The starting design was a 74-residue minibinder that sat with two helices against its target, a barstar (barnase inhibitor) domain-containing protein from Sphingomonadaceae.

Starting binder: GAEELRAANAFIMMFRKEGKKQVKKVKDPKEKEKLADAFRKVEALMMKELNAGDAEYFAEQAAKIANGETPDPN

Target, possibly one domain of the full protein: MKKDYEPLLSAGRHEMTIGDFETQFVVGLGGSSRSTIWQEFKTSVLQPLKQYQIPCELWLDGSFITKCPEPDDIDGSLMVLSEVIDNLDEDAFSYLKKFDDYNPGFDKCLDLFLCQLYPKAHPLHGGDNDPDGWAWQWSRERNSSWLKGFVVIPFR

Predicted starting complex, target first:
């Protein structure tokens, strides 16, 4: 594997809206692959999250938020509180569990994971199930001395 | 205890990430689904063995994934 491009964002969290993300990383950077990937993301992720009223944070990273002219996919995680997941109806839960599946049917240009967040008292709190652990993992470039940022989109 | 549980869940997340990556590379839809099923079965066994505390099973599957091998639910 190779490092593709210098990061566009300084290390850490970069909170923005869906509209700001689209303006900056889809329209602003251009390219046919970004437009195509973004359309799939809206259809397969944003629309169902709104339909099922699943509050979460969308953490986005990878070549999509770099100077890469034609990224292959959008990388990221859906950060969802365990109490939200526990209260979903059957259809909403089934949709969300697609992100844990090995063949979800929309993985062609979407490389997304479900990260279930537990309260501090829960035995599973921490490690890779902890937002700080995920932030650390996604903030590093392979074979590079610099750290990179990632995007956080609160979604309701 | 809690430290072992957190480590096991971290490994399962890593296993899932690697498995999704491997399944994504398979082009034939039938073979793609077969590989996905293999990963699903091994993940289910890892979750079952988590309650039994079988760290050796987790280590065996990790070595297979690191070497690019298809998971074996047995």
């Amino acid at each position: 594997m190779k490092k593709d491009y210098e990061p566009l964002l300084s290390a850490g969290r970069h909170e923005m809206t869906i509209g700001d993300f689209e303006t900056q990383f889809v329209v602003g950077l251009g390219g046919s692959s970004r437009s195509t990937i973004w359309q799939e993301f809206k259809t397969s992720v944003l629309q169902p999250l709104k339909q099922y009223q699943i509050p979460c944070e969308l953490w986005l990273d990878g070549s999509f938020i770099t100077k890469c002219p034609e990224p292959d996919d959008i990388d990221g995680s859906l950060m969802v509180l365990s109490e939200v997941i526990d209260n979903l109806d059957e259809d909403a839960f089934s949709y969300l569990k697609k992100f844990d599946d090995y063949n979800p049917g929309f993985d062609k240009c979407l490389d997304l994971f479900l990260c279930q967040l537990y309260p501090k008292a829960h035995p599973l709190h921490g490690g890779d199930n902890d937002p700080d652990g995920w932030a650390w993992q996604w903030s590093r470039e392979r074979n590079s001395s610099w750290l990179k940022g990632f995007v956080v989109i609160p979604f309701r | 205890g809690a430290e072992e549980l957190r480590a096991a869940n971290a490994f399962i997340m890593m296993f899932r990430k690697e498995g999704k990556k491997q399944v994504k590379k398979v082009k034939d839809p039938k073979e793609k689904e077969k590989l996905a099923d293999a990963f699903r079965k091994v993940e289910a066994l890892m979750m079952k063995e988590l309650n039994a505390g079988d760290a050796e099973y987790f280590a065996e599957q990790a070595a297979k994934i690191a070497n690019g091998e298809t998971p074996d639910p047995n």

On helix 1, binder Leu5 and Asn9 lay against target Leu124, Lys17 and Lys20 met target Phe113, and Arg16 and Lys24 formed salt bridges with target Asp100 and Asp73, respectively. Both helices surrounded a target loop carrying Asp101, Tyr102 and Asn103. All structures and outcomes here were computed, so they are plausible predictions that no experiment has checked. Every swap was made in the binder, and each round was compared with the current lead, initially the starting design.

Round 1 combined p.Lys24Arg and p.Glu33Ala. Lys24 had paired with target Asp73, and Glu33 had hydrogen-bonded to target Asn103. Predicted affinity was lower. Arg24 kept the salt bridge and also reached target Lys108, but Ala33 only grazed Asn103, so the missing hydrogen bond may have outweighed the new contacts.

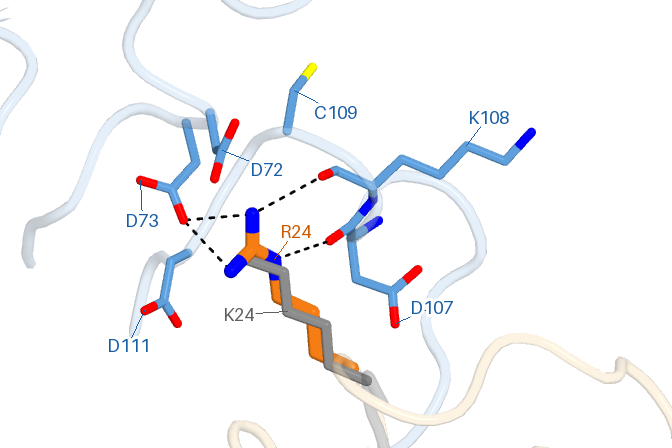
The p.Lys24Arg swap near target Asp73, Lys108 and Asp111, with the old side chain gray, the new one orange and target residues blue. The close-ups each come from a single predicted structure, whose polar contacts are dashed; the description keeps to bonds found in a majority of the models.

Round 2 tried p.Met13Leu and p.Glu33Tyr, replacing a methionine that brushed target Leu114 and Asn129 and the glutamate bonded to target Asn103. The result was a large predicted loss. The variant could not be placed reliably on the target, leaving no contacts to explain it, although both rounds so far had removed Glu33.

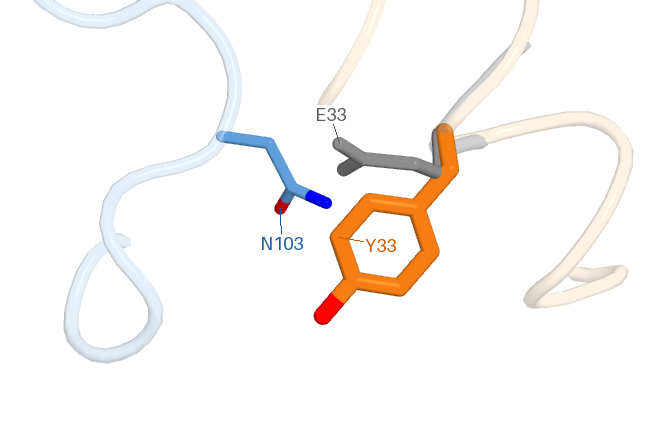
The p.Glu33Tyr swap beside target Asn103, overlaid on the earlier design's pose.

In round 3, p.Lys17Ser and p.Lys20Met changed two lysines resting on target Phe113. Lys20 had also touched target Tyr102 and hydrogen-bonded to the backbone of Phe99 and Leu112. Computed binding went down. Ser17 scarcely reached Phe113, Met20 kept the aromatic contacts without the hydrogen bonds, and binder Leu5 left target Leu124. Methionine can mimic lysine's hydrocarbon stem but cannot donate to backbone carbonyls, which probably contributed.

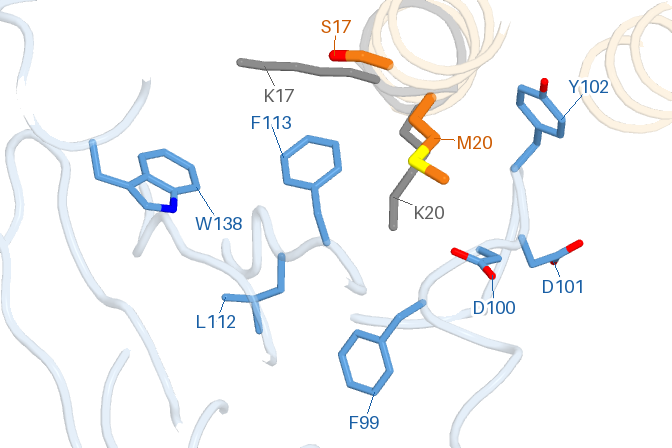
The p.Lys20Met and p.Lys17Ser swaps among target Phe99, Tyr102, Leu112 and Phe113.

Round 4 paired p.Lys24Arg with p.Arg40Tyr. Lys24 had bridged to target Asp73, while Arg40 had bridged to Asp101 and leaned on Tyr102. The pair was computed to be unfavorable. The binder shifted, and Arg24 now bonded to the target backbone at Phe99, Asp101 and Leu112. Tyr40 hydrogen-bonded to Asp101 and stayed against Tyr102, but binder Leu5 and Arg16 lost packing. The new hydrogen bonds apparently did not repay the lost charge pairs and packing.

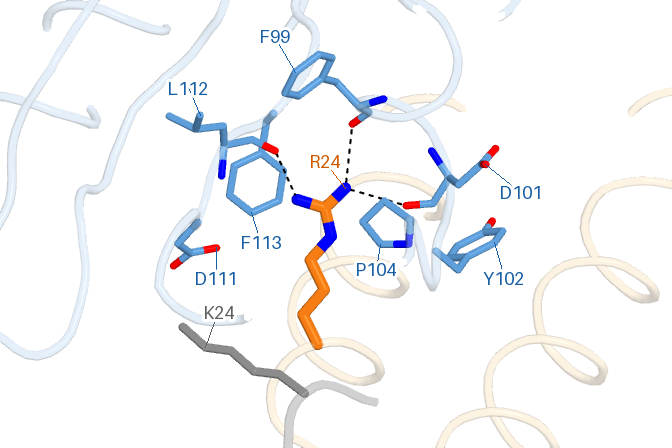
The p.Lys24Arg swap with target Phe99, Asp101, Pro104, Leu112 and Phe113.

Round 5 introduced p.Asn9His and p.Lys17Ile, where the old residues had lain against target Leu124 and Phe113, respectively. Predicted affinity was higher, and this variant became the current lead. Both new residues kept those partners, while binder Lys24 switched from target Asp73 to Asp111. Isoleucine plausibly suited the phenyl ring of Phe113 better than a charged side chain did, though neither swap was tested alone.

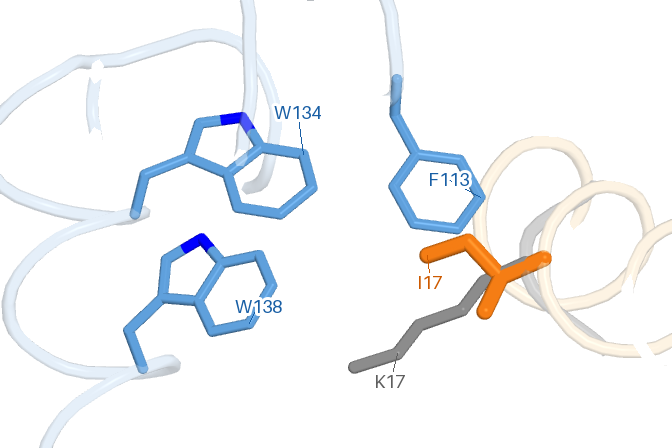
The p.Lys17Ile swap beside target Phe113, Trp134 and Trp138.

Round 6 brought p.Arg16His and p.Ala36Thr. Arg16 had formed a salt bridge with target Asp100, and both old residues had touched target Tyr102. Computed binding fell sharply. His16 kept its packing but traded the salt bridge for a backbone hydrogen bond. Thr36 met target Asn103 in place of Tyr102, binder Glu33 lost its bond to Asn103, and Leu5 left target Leu124. A mostly neutral histidine and a branched threonine crowding the loop could each have hurt.

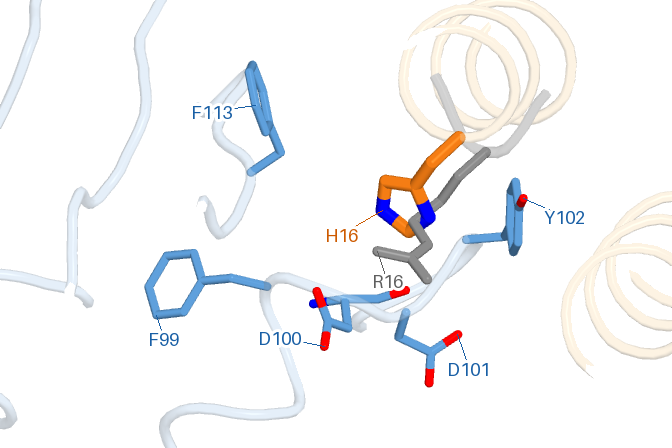
The p.Arg16His swap next to target Asp100 and Tyr102.

In round 7, p.Met13Trp and p.Glu43Leu replaced a methionine now resting on target Trp134 and a glutamate that both touched and hydrogen-bonded to target Tyr102. Predicted affinity was far lower, and no dependable binding arrangement emerged. Leucine's side chain cannot hydrogen-bond and tryptophan may have been too bulky, but both explanations remained conjecture.

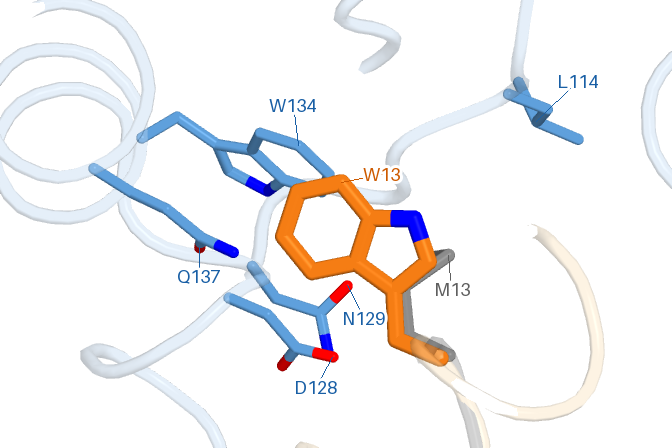
The p.Met13Trp swap near target Leu114, Asn129 and Trp134, superimposed on the earlier pose.

Round 8 exchanged basic residues through p.Arg6Lys and p.Lys32Arg. Arg6 had bonded to the backbone of target Pro123 and touched Leu124, while Lys32 had rested on target Asn103. Computed binding was essentially unchanged, and the current lead stayed. Lys6 bonded to the backbone of target His125 instead. Arg32 added a hydrogen bond to Asn103 but approached the like charge of target Lys108, so small effects may have cancelled.

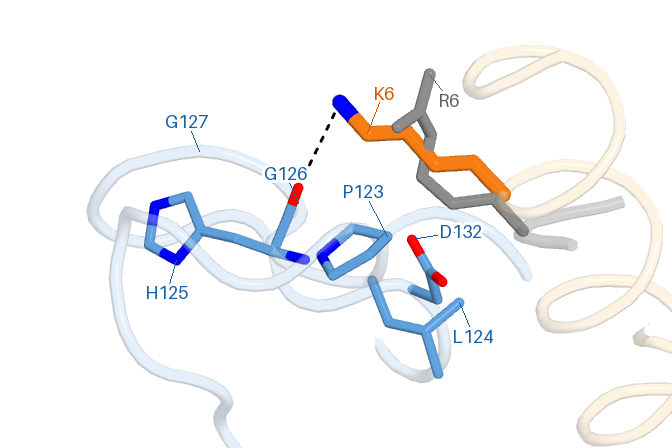
The p.Arg6Lys swap along target Pro123, Leu124 and His125.

Round 9 tested p.Met14Tyr and p.Lys20Val. Met14 had only skimmed target Glu141, whereas Lys20 had lain against target Tyr102 and Phe113 and bonded to the backbone of Phe99, Asp101 and Leu112. A large predicted loss followed, with the binder's position left uncertain. Valine lacks both the reach and the amino group for those bonds, making it the likelier cause.

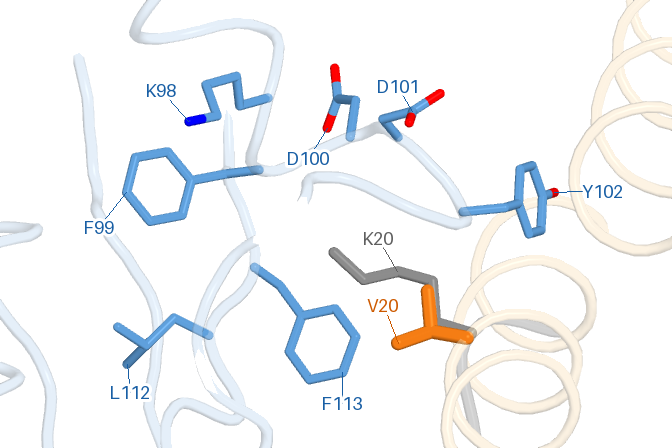
The p.Lys20Val swap amid target Phe99, Asp101, Tyr102 and Leu112, overlaid on the earlier pose.

Round 10 joined p.Lys24Trp to p.Phe39Leu. In the current lead, Lys24 paired with target Asp111 and lay along Lys108, bonding to its backbone, while Phe39 touched target Tyr102. The combination was computed to be strongly unfavorable. Its contacts could not be assigned with confidence, but losing a charge pair and an aromatic neighbor of Tyr102 may both have mattered.

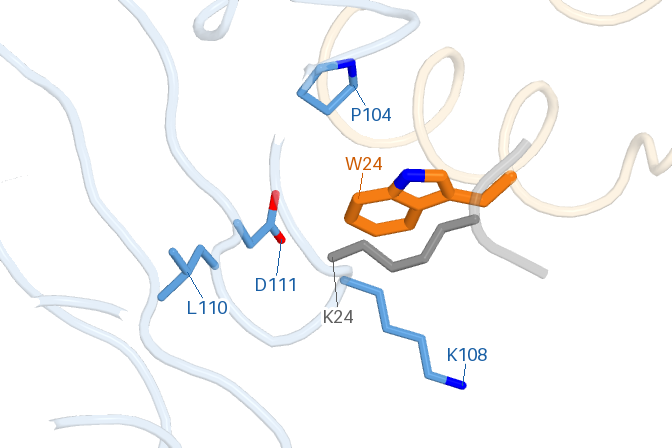
The p.Lys24Trp swap with target Pro104, Lys108, Leu110 and Asp111.

The swaps in round 11 were p.Arg16Glu and p.Val23Tyr. Arg16 had paired with target Asp100 and touched Tyr102, and Val23 had sat against target Tyr102 and Asn103. Predicted affinity dropped steeply, and the modelled complex was unreliable. Glutamate would be expected to repel Asp100, and tyrosine might not have fitted the space that valine filled.

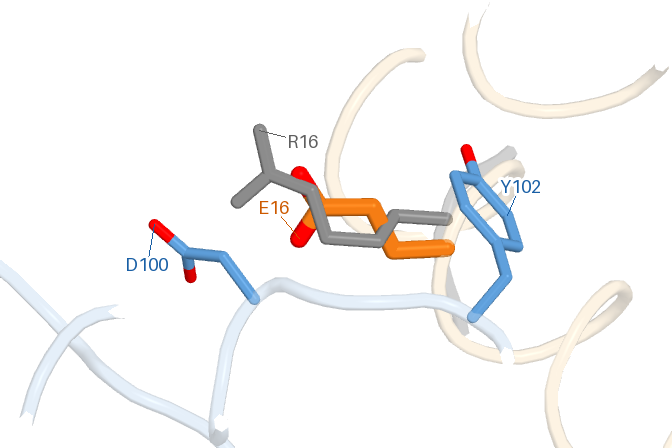
The p.Arg16Glu swap beside target Asp100 and Tyr102, placed on the earlier pose.

Round 12 changed neighbors with p.Val23Leu and p.Lys24Glu. The valine had contacted target Tyr102 and Asn103, and the lysine target Lys108 and Asp111. Computed binding went far down. No clear placement was found, but a carboxylate facing the target's aspartates was a plausible cause, with the larger leucine possibly adding to it.

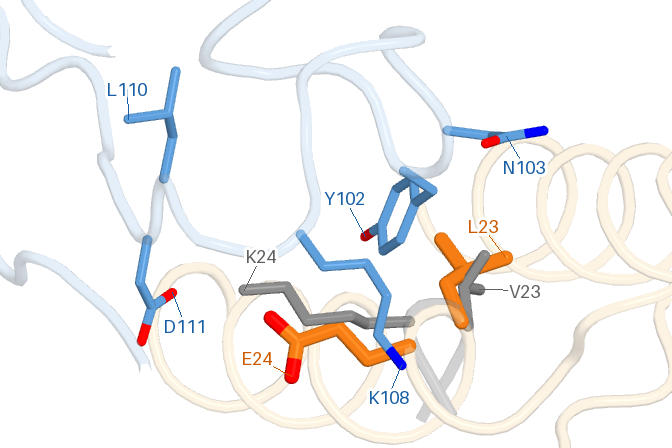
The p.Lys24Glu and p.Val23Leu swaps near target Tyr102, Asn103, Lys108 and Asp111, overlaid on the earlier pose.

Round 13 put in two aromatics, p.Lys24Phe and p.Glu43Tyr, where Lys24 had paired with target Asp111 and Glu43 had hydrogen-bonded to target Tyr102. The predicted loss was large, and the variant had no well-defined seat on the target. The rings presumably could not stand in for the charged groups at one or both sites.

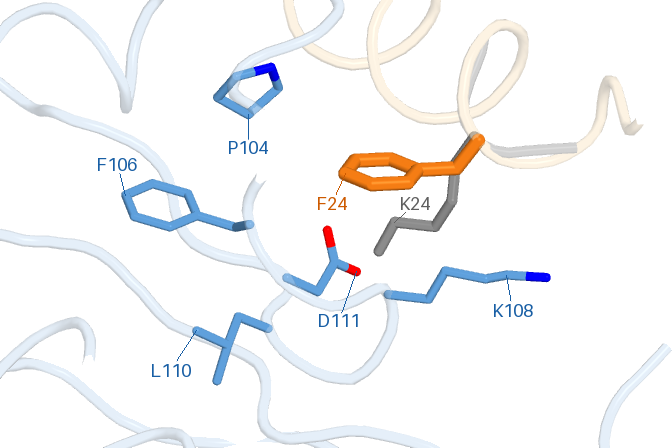
The p.Lys24Phe swap near target Phe106, Lys108 and Asp111, superimposed on the earlier pose.

In round 14, p.Met14Arg accompanied p.Lys32Arg. Met14 had made glancing contact with target Glu141, and Lys32 had touched target Asn103. Predicted affinity held about level, so neither swap was kept. Arg14 found no lasting partner, and Arg32 again hydrogen-bonded to Asn103. This tolerance at position 14 fitted the idea that removing Lys20 had driven the result of round 9.

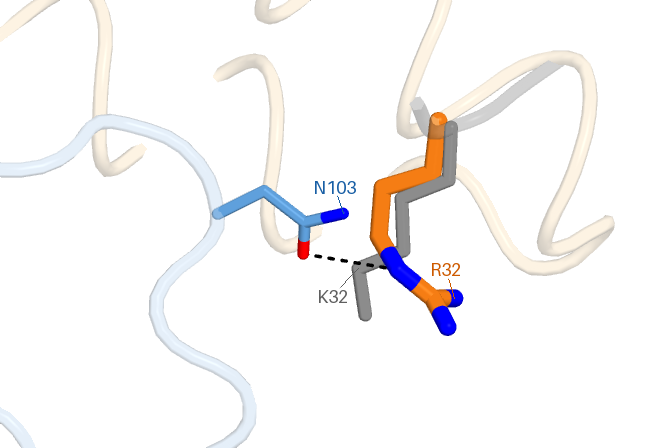
The p.Lys32Arg swap next to target Asn103.

Round 15 combined p.Leu5Lys and p.Lys24Ile. Leu5 had rested on target Pro123 and Leu124, and Lys24 had engaged target Lys108 and Asp111. Computed binding was much lower, with no trustworthy pose to inspect. The pair put a charge at a nonpolar contact and a hydrocarbon at a charged one, and either mismatch could have been responsible.

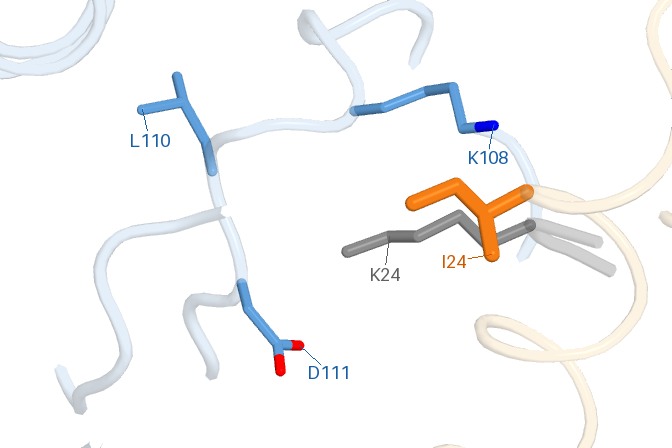
The p.Lys24Ile swap by target Lys108, Leu110 and Asp111, placed on the earlier pose.

Round 16 tried p.Lys32Asn and p.Glu43Phe, at residues that had respectively touched target Asn103 and hydrogen-bonded to target Tyr102. This was computed to be highly unfavorable. Asn32 bonded to Asn103, but Phe43 hardly reached target Tyr102 or Asp128. The binder moved, its Arg16 gaining a salt bridge with Asp128 as Leu5 and His9 came off target Leu124. All three replacements of Glu43 had accompanied large predicted losses, suggesting that its hydrogen bond helped position the binder.

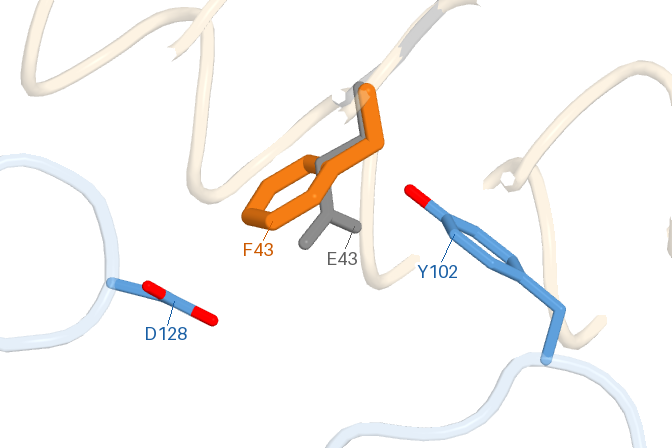
The p.Glu43Phe swap with target Tyr102 and Asp128, the old binder overlaid on the new pose.

Round 17 made the swaps p.Ala7Arg and p.Asp54Leu, at two positions with no consistent target contact. They gave a predicted gain, and the variant became the current lead. Arg7 remained unengaged, but Leu54 settled against target Pro123 and Leu124. Binder Tyr57 and Phe58 joined it on Pro123, with Phe58 also reaching target His122, while Leu5 lost Leu124 and Lys24 lost target Asp111. Replacing a carboxylate with leucine probably let helix 2 close onto this nonpolar patch, although that swap was not isolated.

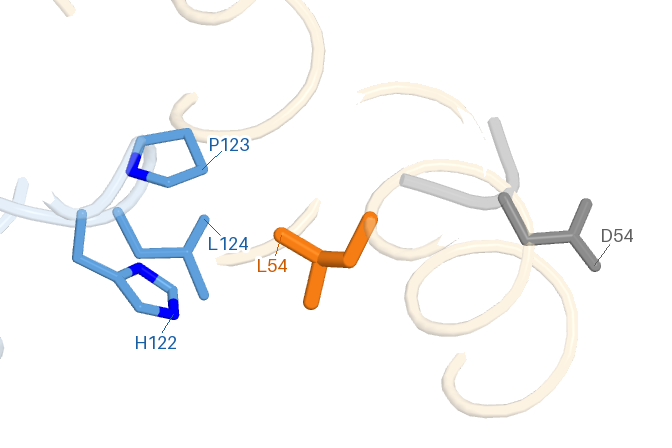
The p.Asp54Leu swap beside target His122, Pro123 and Leu124, the old binder overlaid on the new pose.

Round 18 tested p.Ala10Phe and p.Tyr57Met. Ala10 had lacked a regular partner, and Tyr57 had lain on target Pro123. There was no appreciable predicted gain or loss, and the current lead stood. Phe10 reached target Asp128, Trp134 and Gln137, and Met57 kept Pro123. Binder Arg6 and His9 gained hydrogen bonds, but Ala2 and Leu5 left Pro123, so the new contacts may merely have replaced old ones.

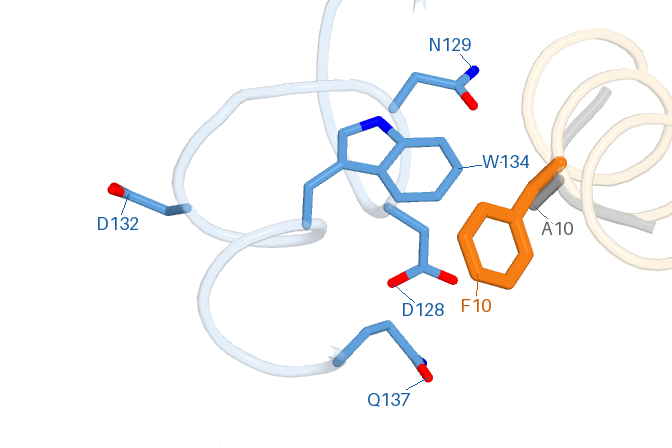
The p.Ala10Phe swap among target Asp128, Trp134 and Gln137.

Round 19 paired p.Arg7Glu with p.His9Asn. Arg7 had made no stable contact, while His9 had touched target Tyr118 and Leu124. Computed binding stayed about the same, and the swaps were not adopted. Glu7 was likewise free, Asn9 kept only Leu124, and binder Met13 gained contact with target Cys115. This hinted that Ile17 and Leu54 had mattered more than the swaps that arrived with them.

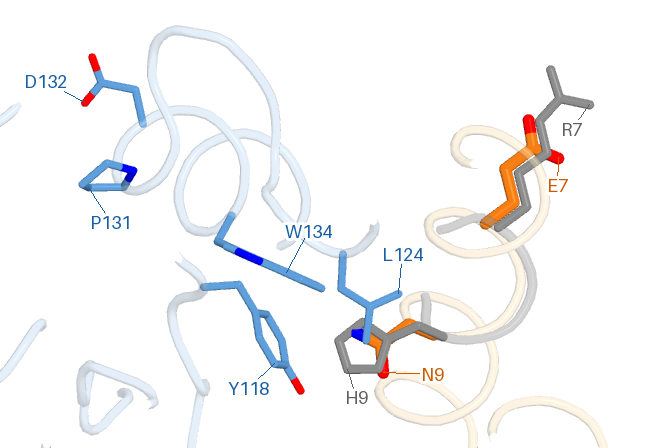
The p.His9Asn and p.Arg7Glu swaps with target Tyr118, Leu124 and Trp134.

The best design overall came from round 17 and carried p.Ala7Arg, p.Asn9His, p.Lys17Ile and p.Asp54Leu. Its predicted affinity was far higher than that of the starting design, and its interface was modelled with confidence. Binder Ile17 lay against target Phe113 and Trp134, and Lys24 again paired with target Asp73.

Final binder: GAEELRRAHAFIMMFRIEGKKQVKKVKDPKEKEKLADAFRKVEALMMKELNAGLAEYFAEQAAKIANGETPDPN

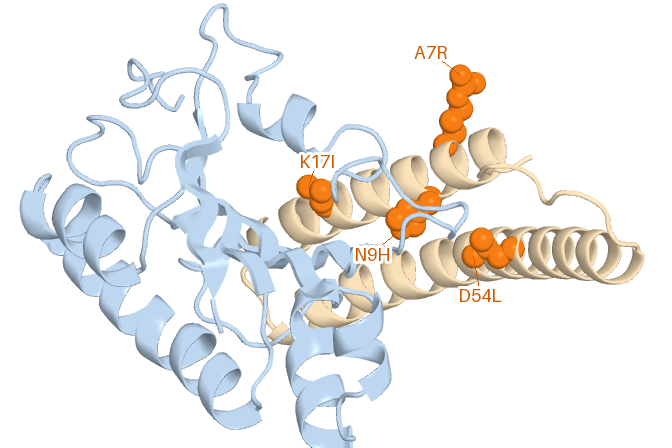
The whole final complex, with the target pale blue, the binder pale orange and side chains that differ from the start as orange spheres.

Taken together, the predictions favored a binder that enclosed target Tyr102 with both packing and polar contacts. Binder Val23, Ala36 and Phe39 supplied the nonpolar surface, while Glu43 and Glu33 hydrogen-bonded to target Tyr102 and Asn103. Long, positive side chains suited the surroundings: binder Arg16 and Arg40 for target Asp100 and Asp101, Lys20 for the target backbone, and Lys24 for target Asp73 or Asp111. Hydrophobic residues were favored at binder position 17, against target Phe113 and Trp134, and at position 54, which joined Tyr57 and Phe58 on the target loop from His122 to Leu124.

Binder positions 6, 7, 9, 10, 14, 32 and 57 each tolerated some change. The predictions argued against removing or reversing the charges at positions 16, 20, 24, 33, 40 and 43, enlarging the residues at 23 and 36, or replacing Met13. Because every swap came paired with another, these preferences remained inferences, best supported for a positive charge at 24, glutamate at 43 and lysine at 20.